# Shaping a minibinder against TusD

The starting design was a 63-residue minibinder that laid its first strand along a strand of its target, the sulfurtransferase complex subunit TusD from Thalassotalea. Nothing was measured: every structure and outcome here was computed by structure prediction.

Target sequence: MKTIAVMITSSPLSNLTATSIALVEQLAARYDTEVIGVFFYQEGALNASASTAIPADEYQTIKQWQTLHQAHSIPLHLCITAAEKRGLSDDWQDSTNILPEFTVSGLGEFVSLYSAADQVIQL

Starting binder sequence: GKPKNIVIVTDSEDNANSILQKLKDKKDDVFILPVSPDDMKRVLSDDGSGEVGKELVDAILSQ

This is the structural model for those sequences.
């Protein structure tokens, strides 16, 4: 069993993020690999936004992350610093604009994933 | 275990070179995998076959 951590630095509107989803989906489908976590940093933090409206005729990046989380129990870690810089908060005006499938995490969680994974993939 | 294998997937060779400059102290274990605009577009038009994702996985796991 090869453990893999994935770091996403591209926005939900990037074709590279759609490529990331295709990659994670295929890694999760294998019996010899386990995606132990996906960490969203920099522009990747925008993938966790409940406020993003992707037109219906475009690739539904955010829904695909939600589906991967629900289907494979893949932890989706949102960097708190990257999120706050981009207007995302779990206590914004007594509510949250972060999707429930994402867990607000710090760099300590990334260090834990990095140390636990056999391979780290950044997109 | 400490990761010994880092793969950076990027959308151009120019981006790959820029990334390598920023990651100099980790470059012994770093592999850069550029993906073409055509490959990324194939992902968008995939009808559930997962073909491009499988190609990427094969490239990454061979490292």
């Amino acid at each position: 069993m090869k453990t893999i951590a994935v770091m996403i630095t591209s926005s939900p509107l990037s074709n590279l993020t759609a490529t990331s989803i295709a990659l994670v989906e295929q890694l999760a489908a294998r019996y010899d690999t386990e995606v132990i976590g996906v960490f969203f940093y920099q522009e990747g933090a925008l993938n966790a936004s409940a406020s993003t409206a992707i037109p219906a005729d475009e690739y539904q990046t955010i829904k695909q992350w939600q589906t991967l989380h629900q289907a494979h129990s893949i932890p989706l870690h949102l960097c708190i610093t990257a999120a706050e810089k981009r207007g995302l908060s779990d206590d914004w005006q007594d509510s949250t604009n972060i999707l429930p499938e994402f867990t607000v995490s710090g760099l300590g969680e990334f260090v834990s994933l990095y140390s636990a994974a056999d391979q780290v993939i950044q997109l | 275990g400490k990761p010994k294998n880092i793969v950076i997937v990027t959308d151009s060779e120019d981006n790959a070179n820029s990334i390598l400059q920023k990651l100099k102290d980790k470059k012994d274990d770093v592999f850069i995998l550029p993906v073409s605009p055509d490959d990324m577009k194939r992902v968008l038009s995939d009808d559930g076959s997962g073909e491009v994702g499988k190609e990427l996985v094969d490239a990454i796991l061979s490292q």

Binder N5, V7 and V9 paired backbone to backbone with target V120 and Q122, while binder I6 rested on target Y114. On the binder's second helix, M40, V43 and L44 covered target N15, L16, A18, T19, A22 and Y59. On its third, K54, V57, I60 and L61 lay along target L23, Q26, L27, R30, T33 and I121. Each variant was compared with its parent, the best design up to that point.

## The paired strand and the first helix

In this model, N5S+Q21I+K22V appeared to leave the binder better at binding the target. Binder S5 kept the asparagine's contacts and added a backbone hydrogen bond with target D118. Binder V22 settled against target Y41, L107 and F110, where lysine had found no steady partner, so a nonpolar side chain may have suited that patch better. Binder position 21 stayed off the interface. No single change could be credited, and all three were carried forward.

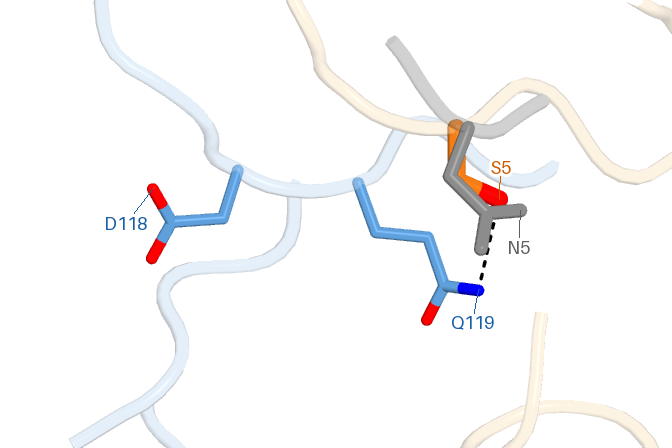
N5S beside target D118 and Q119, with the old side chain gray, the new one orange and target residues blue. The close-ups each come from a single predicted structure, whose polar contacts are dashed; the text counts only contacts that most of the models share.

Honestly, the I8K+S18D variant looked like a large step backward in the prediction. In the parent, I8 lay against target Q122, and S18 hydrogen-bonded to target Q42 and Q122. The variant could not be placed reliably, so its contacts were unknown. Partly burying two new charges may have been costly.

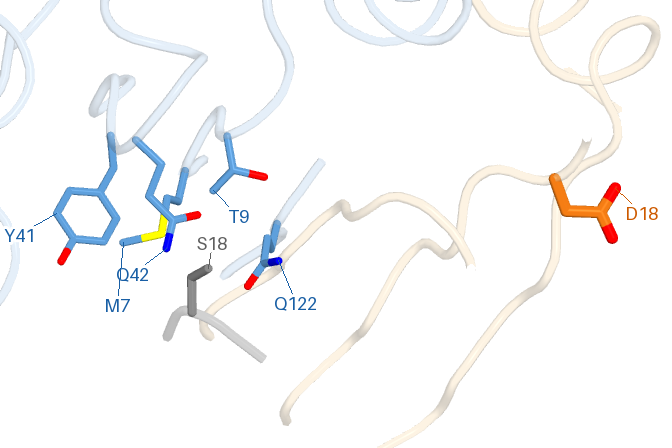
S18D, overlaid on the parent's pose, near target M7, T9, Y41, Q42 and Q122.

For I19L+L23I, predicted binding was far lower. Binder I19 had nestled against target M7, F110 and Q122, and binder L23 against target F110 and Y114; afterward, no dependable arrangement emerged. Leucine and isoleucine differ only in branching, which suggests that shape mattered at one or both positions.

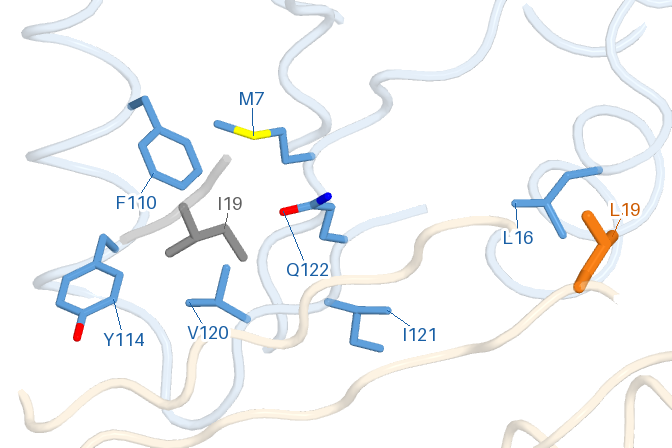
I19L on the parent's pose, among target M7, L16, F110, Y114, V120, I121 and Q122.

## Where helices meet helices

S49K+G50E appeared to improve binding in the model. Binder S49 had lacked a steady partner, whereas K49 lay across target A22, formed a salt bridge with target E25 and hydrogen-bonded to target Q64. Binder position 50 merely went from grazing target A22 to grazing Q26. Lysine's reach and positive charge offer the likelier explanation, although neither change was tested alone. Both entered the parent.

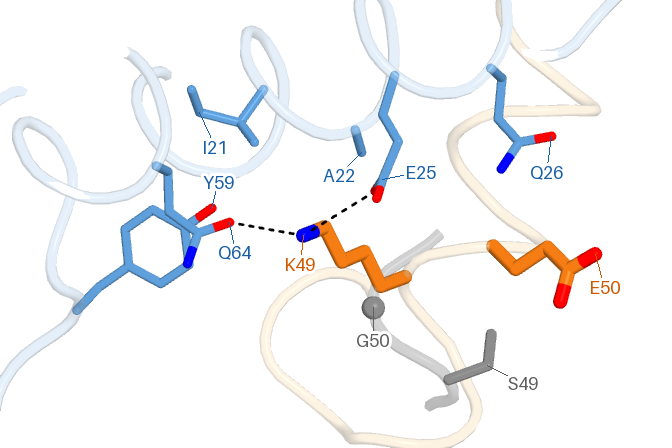
S49K+G50E, with the old binder overlaid on the new pose, near target I21, A22, E25, Q26, Y59 and Q64.

The L23I+L44W variant looked like a major predicted setback. Binder L23 had touched target F110, V111 and Y114, and binder L44 had touched target A18 and Y59. The model found no convincing fit afterward. Tryptophan may have been too bulky, though L23I had now featured in two poor variants and could also have been responsible.

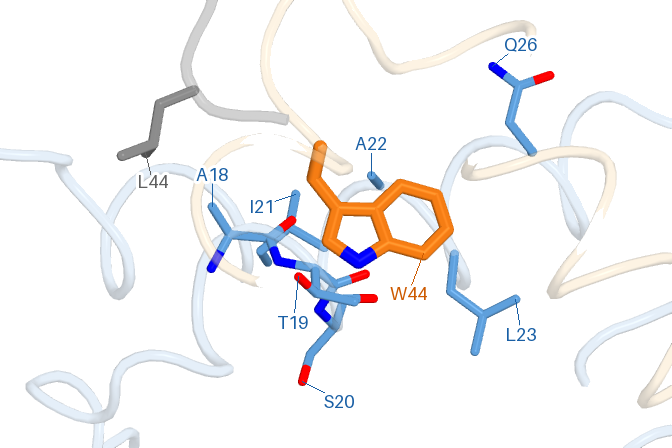
L44W on the parent's pose, beside target A18, T19, S20, I21, A22, L23 and Q26.

## The strand and its neighboring loops

For D11R+S18H, computed binding fell sharply. Binder D11 had rested on target L16, while binder S18 touched target Y41 and hydrogen-bonded to Q42 and Q122. The variant's position was uncertain. Both replacements were larger and one reversed a charge, so crowding or disturbed polar contacts were plausible causes.

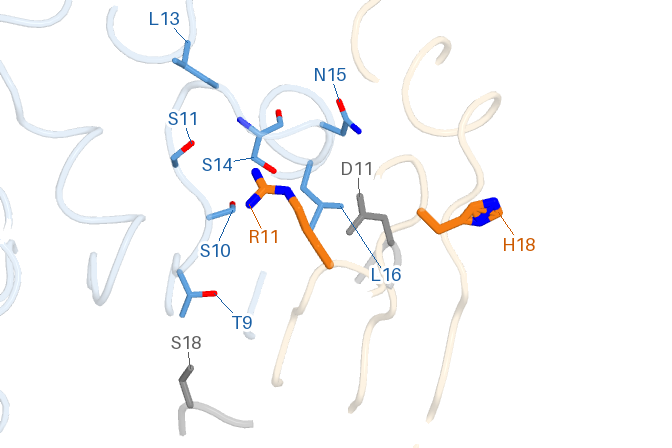
D11R+S18H on the parent's pose, near target T9, S10, S11, L13, S14, N15 and L16.

In this model, I6W+A16L+K54M left the binder much worse at binding. Binder I6 had met target Y114, binder A16 had made a backbone hydrogen bond to target Q122, and binder K54 had leaned on target Q26. No trustworthy complex resulted. A large ring beside the paired strand might have obstructed it, but the three effects could not be separated.

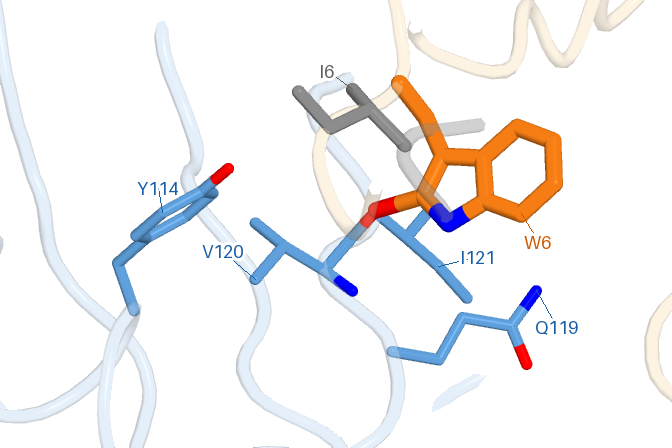
I6W beside target Y114, Q119, V120 and I121.

The prediction for I8Y+I19A+D58W looked like a long step backward. Binder I8 and D58 had only brushed target Q122 and R30, respectively, but binder I19 had reached target M7, F110, Y114, V120 and Q122. The new contacts could not be resolved. Alanine may have underfilled that space, or the added rings may have crowded their surroundings.

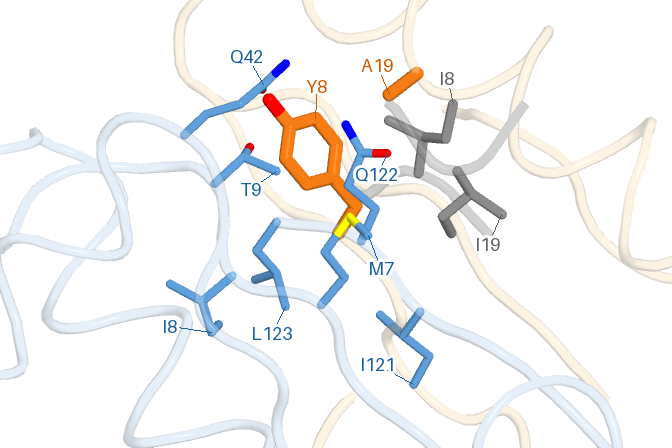
I8Y+I19A on the parent's pose, with target M7, I8, T9, Q42, I121, Q122 and L123.

For V7N+D11L, expected binding was much lower, with no reliable placement. Binder V7 had paired with target V120 and Q122, and binder D11 had touched target L16. Although the pairing used backbone atoms, side chains influence backbone shape: valine favors strands far more than asparagine does, so the strand may have loosened.

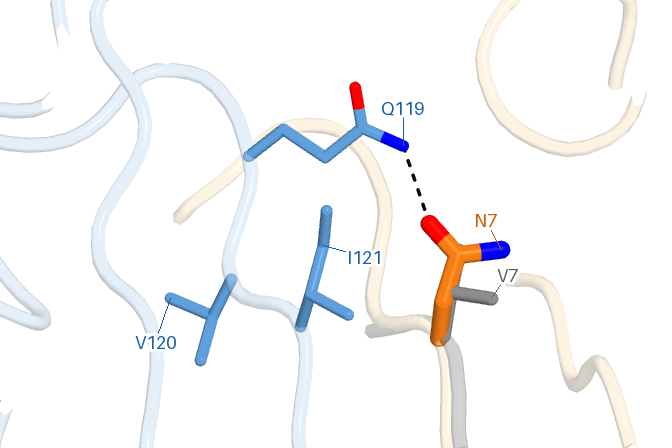
V7N alongside target Q119, V120 and I121.

K4V+N17S appeared to weaken modelled binding greatly. Binder K4 had lain against target Y114 and hydrogen-bonded to the backbone of target Y114 and A117, whereas binder N17 only skimmed target Q122. The variant had no clear docking position. Valine's short, nonpolar side chain cannot make those bonds, which makes K4V the likelier cause.

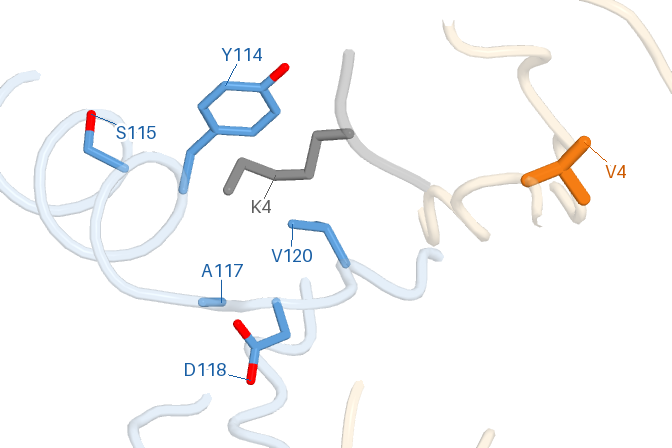
K4V on the parent's pose, near target Y114, S115, A117, D118 and V120.

## Across the helical face and the strand

The L44I+V57Y variant looked like a step backward in the model. Binder I44 lost leucine's contacts with target A18 and Y59. Binder V57 had sat against target Q26, L27 and R30; tyrosine instead touched target L23 and Q26 and hydrogen-bonded to R30. The binder shifted, and its K4 lost its hold on target Y114 and A117 while pairing with D118. The new contacts apparently did not repay the losses.

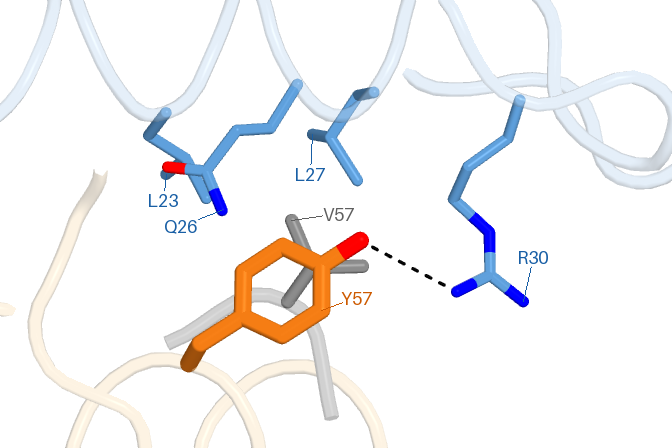
V57Y beside target L23, Q26, L27 and R30.

For I6M+D11Y+M40L, predicted binding dropped steeply. The parent's three residues had rested on target Y114, L16 and N15, respectively, and their replacements could not be located with confidence. This was another poor result involving binder positions 6 and 11, but the contacts did not reveal which change mattered.

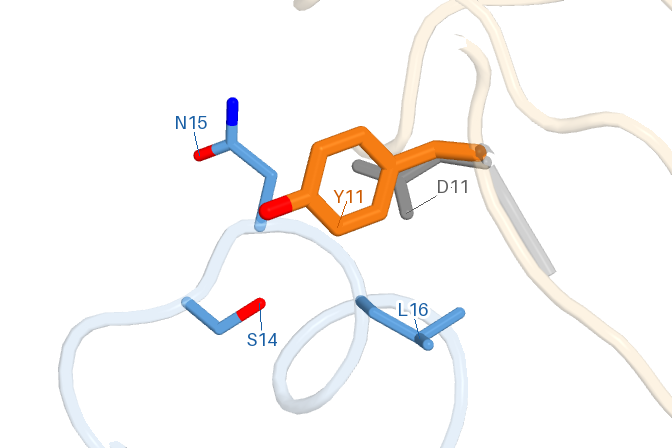
D11Y next to target S14, N15 and L16.

In this model, S5D+E50D+L61Q appeared to leave binding far weaker, and no settled pose emerged. Binder S5 had hydrogen-bonded to target Q119 and V120, binder E50 had grazed target Q26, and binder L61 had covered target R30 and T33. Aspartate's poor fit to strands, or the loss of leucine's nonpolar surface, could have contributed.

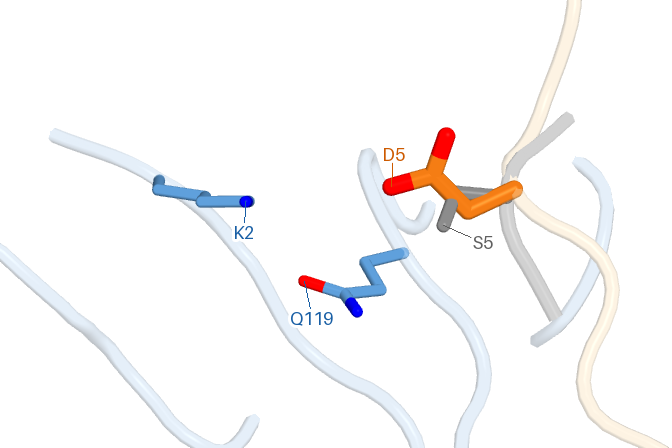
S5D near target K2 and Q119.

## Around the target's aromatic patch

Honestly, the I19V+D29K variant looked like an improvement in the prediction. Binder V19 kept the contact with target M7 and the backbone hydrogen bond to Q122, but exchanged target F110, Y114 and V120 for Y41 and Q42. Binder L20 picked up target F110, while binder position 29 had no steady contact before or after. Valine may have allowed this repacking by being smaller than isoleucine yet still branched near the backbone, unlike leucine or alanine. An indirect effect of D29K remained possible, and both changes were kept.

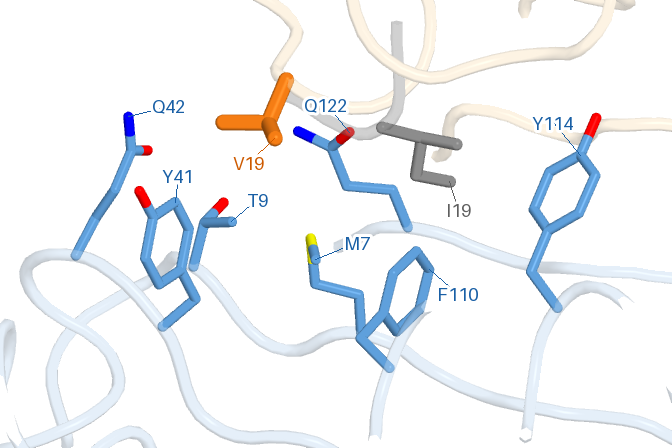
I19V among target M7, T9, Y41, Q42, F110, Y114 and Q122.

## Along the third helix

For E50Y+I60V, computed binding was far lower. Binder Y50 leaned on target Y59, where glutamate had only brushed target Q26. Binder V60 kept target I121 and the backbone hydrogen bond to Q119, but no longer reached target L23. Farther away, binder V19 lost its bond to target Q122. The shorter side chain at 60 may have left a gap, though the tyrosine could also have disturbed the fit.

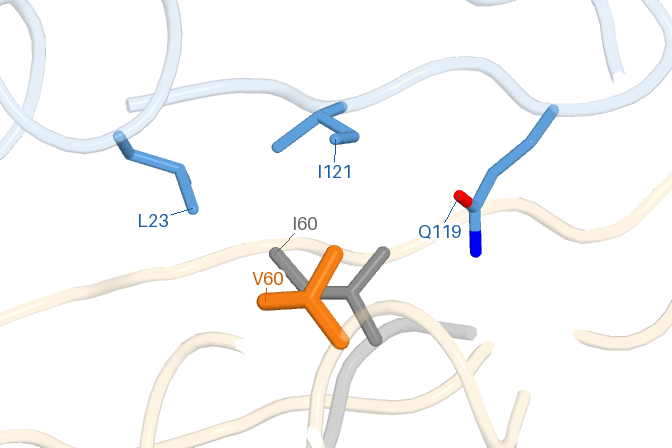
I60V beside target L23, Q119 and I121.

I60L+L61F appeared to leave the binder worse at binding in the model. Binder L60 still touched target L23 and I121 but lost the backbone hydrogen bond to Q119. Binder F61 met target K2, R30 and T33, just as leucine had. The ring thus found no new partner, and altered branching at 60 may have nudged the helix end.

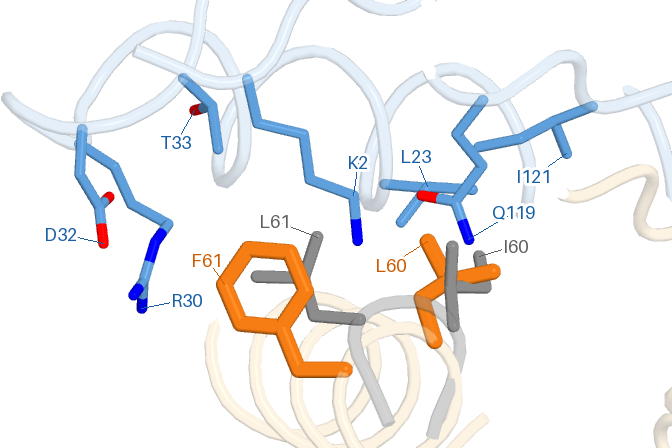
I60L+L61F with target K2, L23, R30, D32, T33, Q119 and I121.

## The whole interface

The best design carried N5S+I19V+Q21I+K22V+D29K+S49K+G50E. It was predicted to bind far better than the starting design, with a confidently modelled interface.

Final binder sequence: GKPKSIVIVTDSEDNANSVLIVLKDKKDKVFILPVSPDDMKRVLSDDGKEEVGKELVDAILSQ

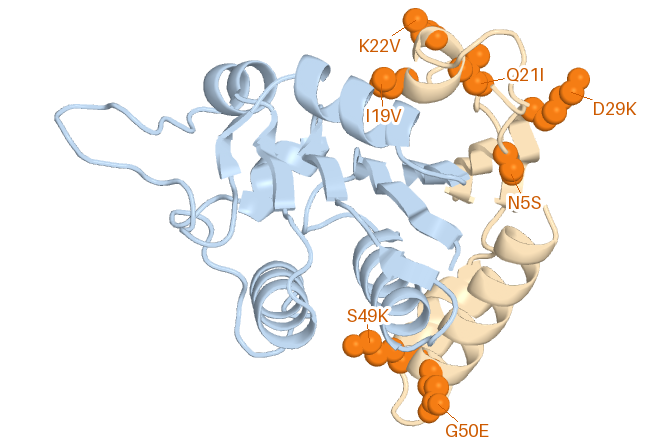
The final complex, with the target pale blue, the binder pale orange and side chains that differ from the start as orange spheres.

The predictions favored a binder strand paired with target V120 and Q122, with a small polar serine at binder position 5 and branched nonpolar residues at 6, 7 and 9. Just before the strand, they favored a lysine at 4 that could reach the backbone of target Y114 and A117.

They also favored closely fitted nonpolar side chains on either side. Binder V19, L20 and L23 covered the patch around target M7, Y41 and F110, where binder V22 no longer made steady contact. Binder M40, V43 and L44 covered the region around target L16, A18 and Y59, and binder V57, I60 and L61 followed target L23 through T33. Binder K49 supplied a long, positive side chain opposite target E25.

The predictions disfavored variants with large aromatics at binder positions 6, 44 or 57, bulkier residues at 11 or 18, polar replacements at 7 or 61, or altered branching at 23, 44 or 60. Because changes always came in groups, each warning is an inference, but together they suggest that this target wants the shape of a side chain matched as carefully as its polarity.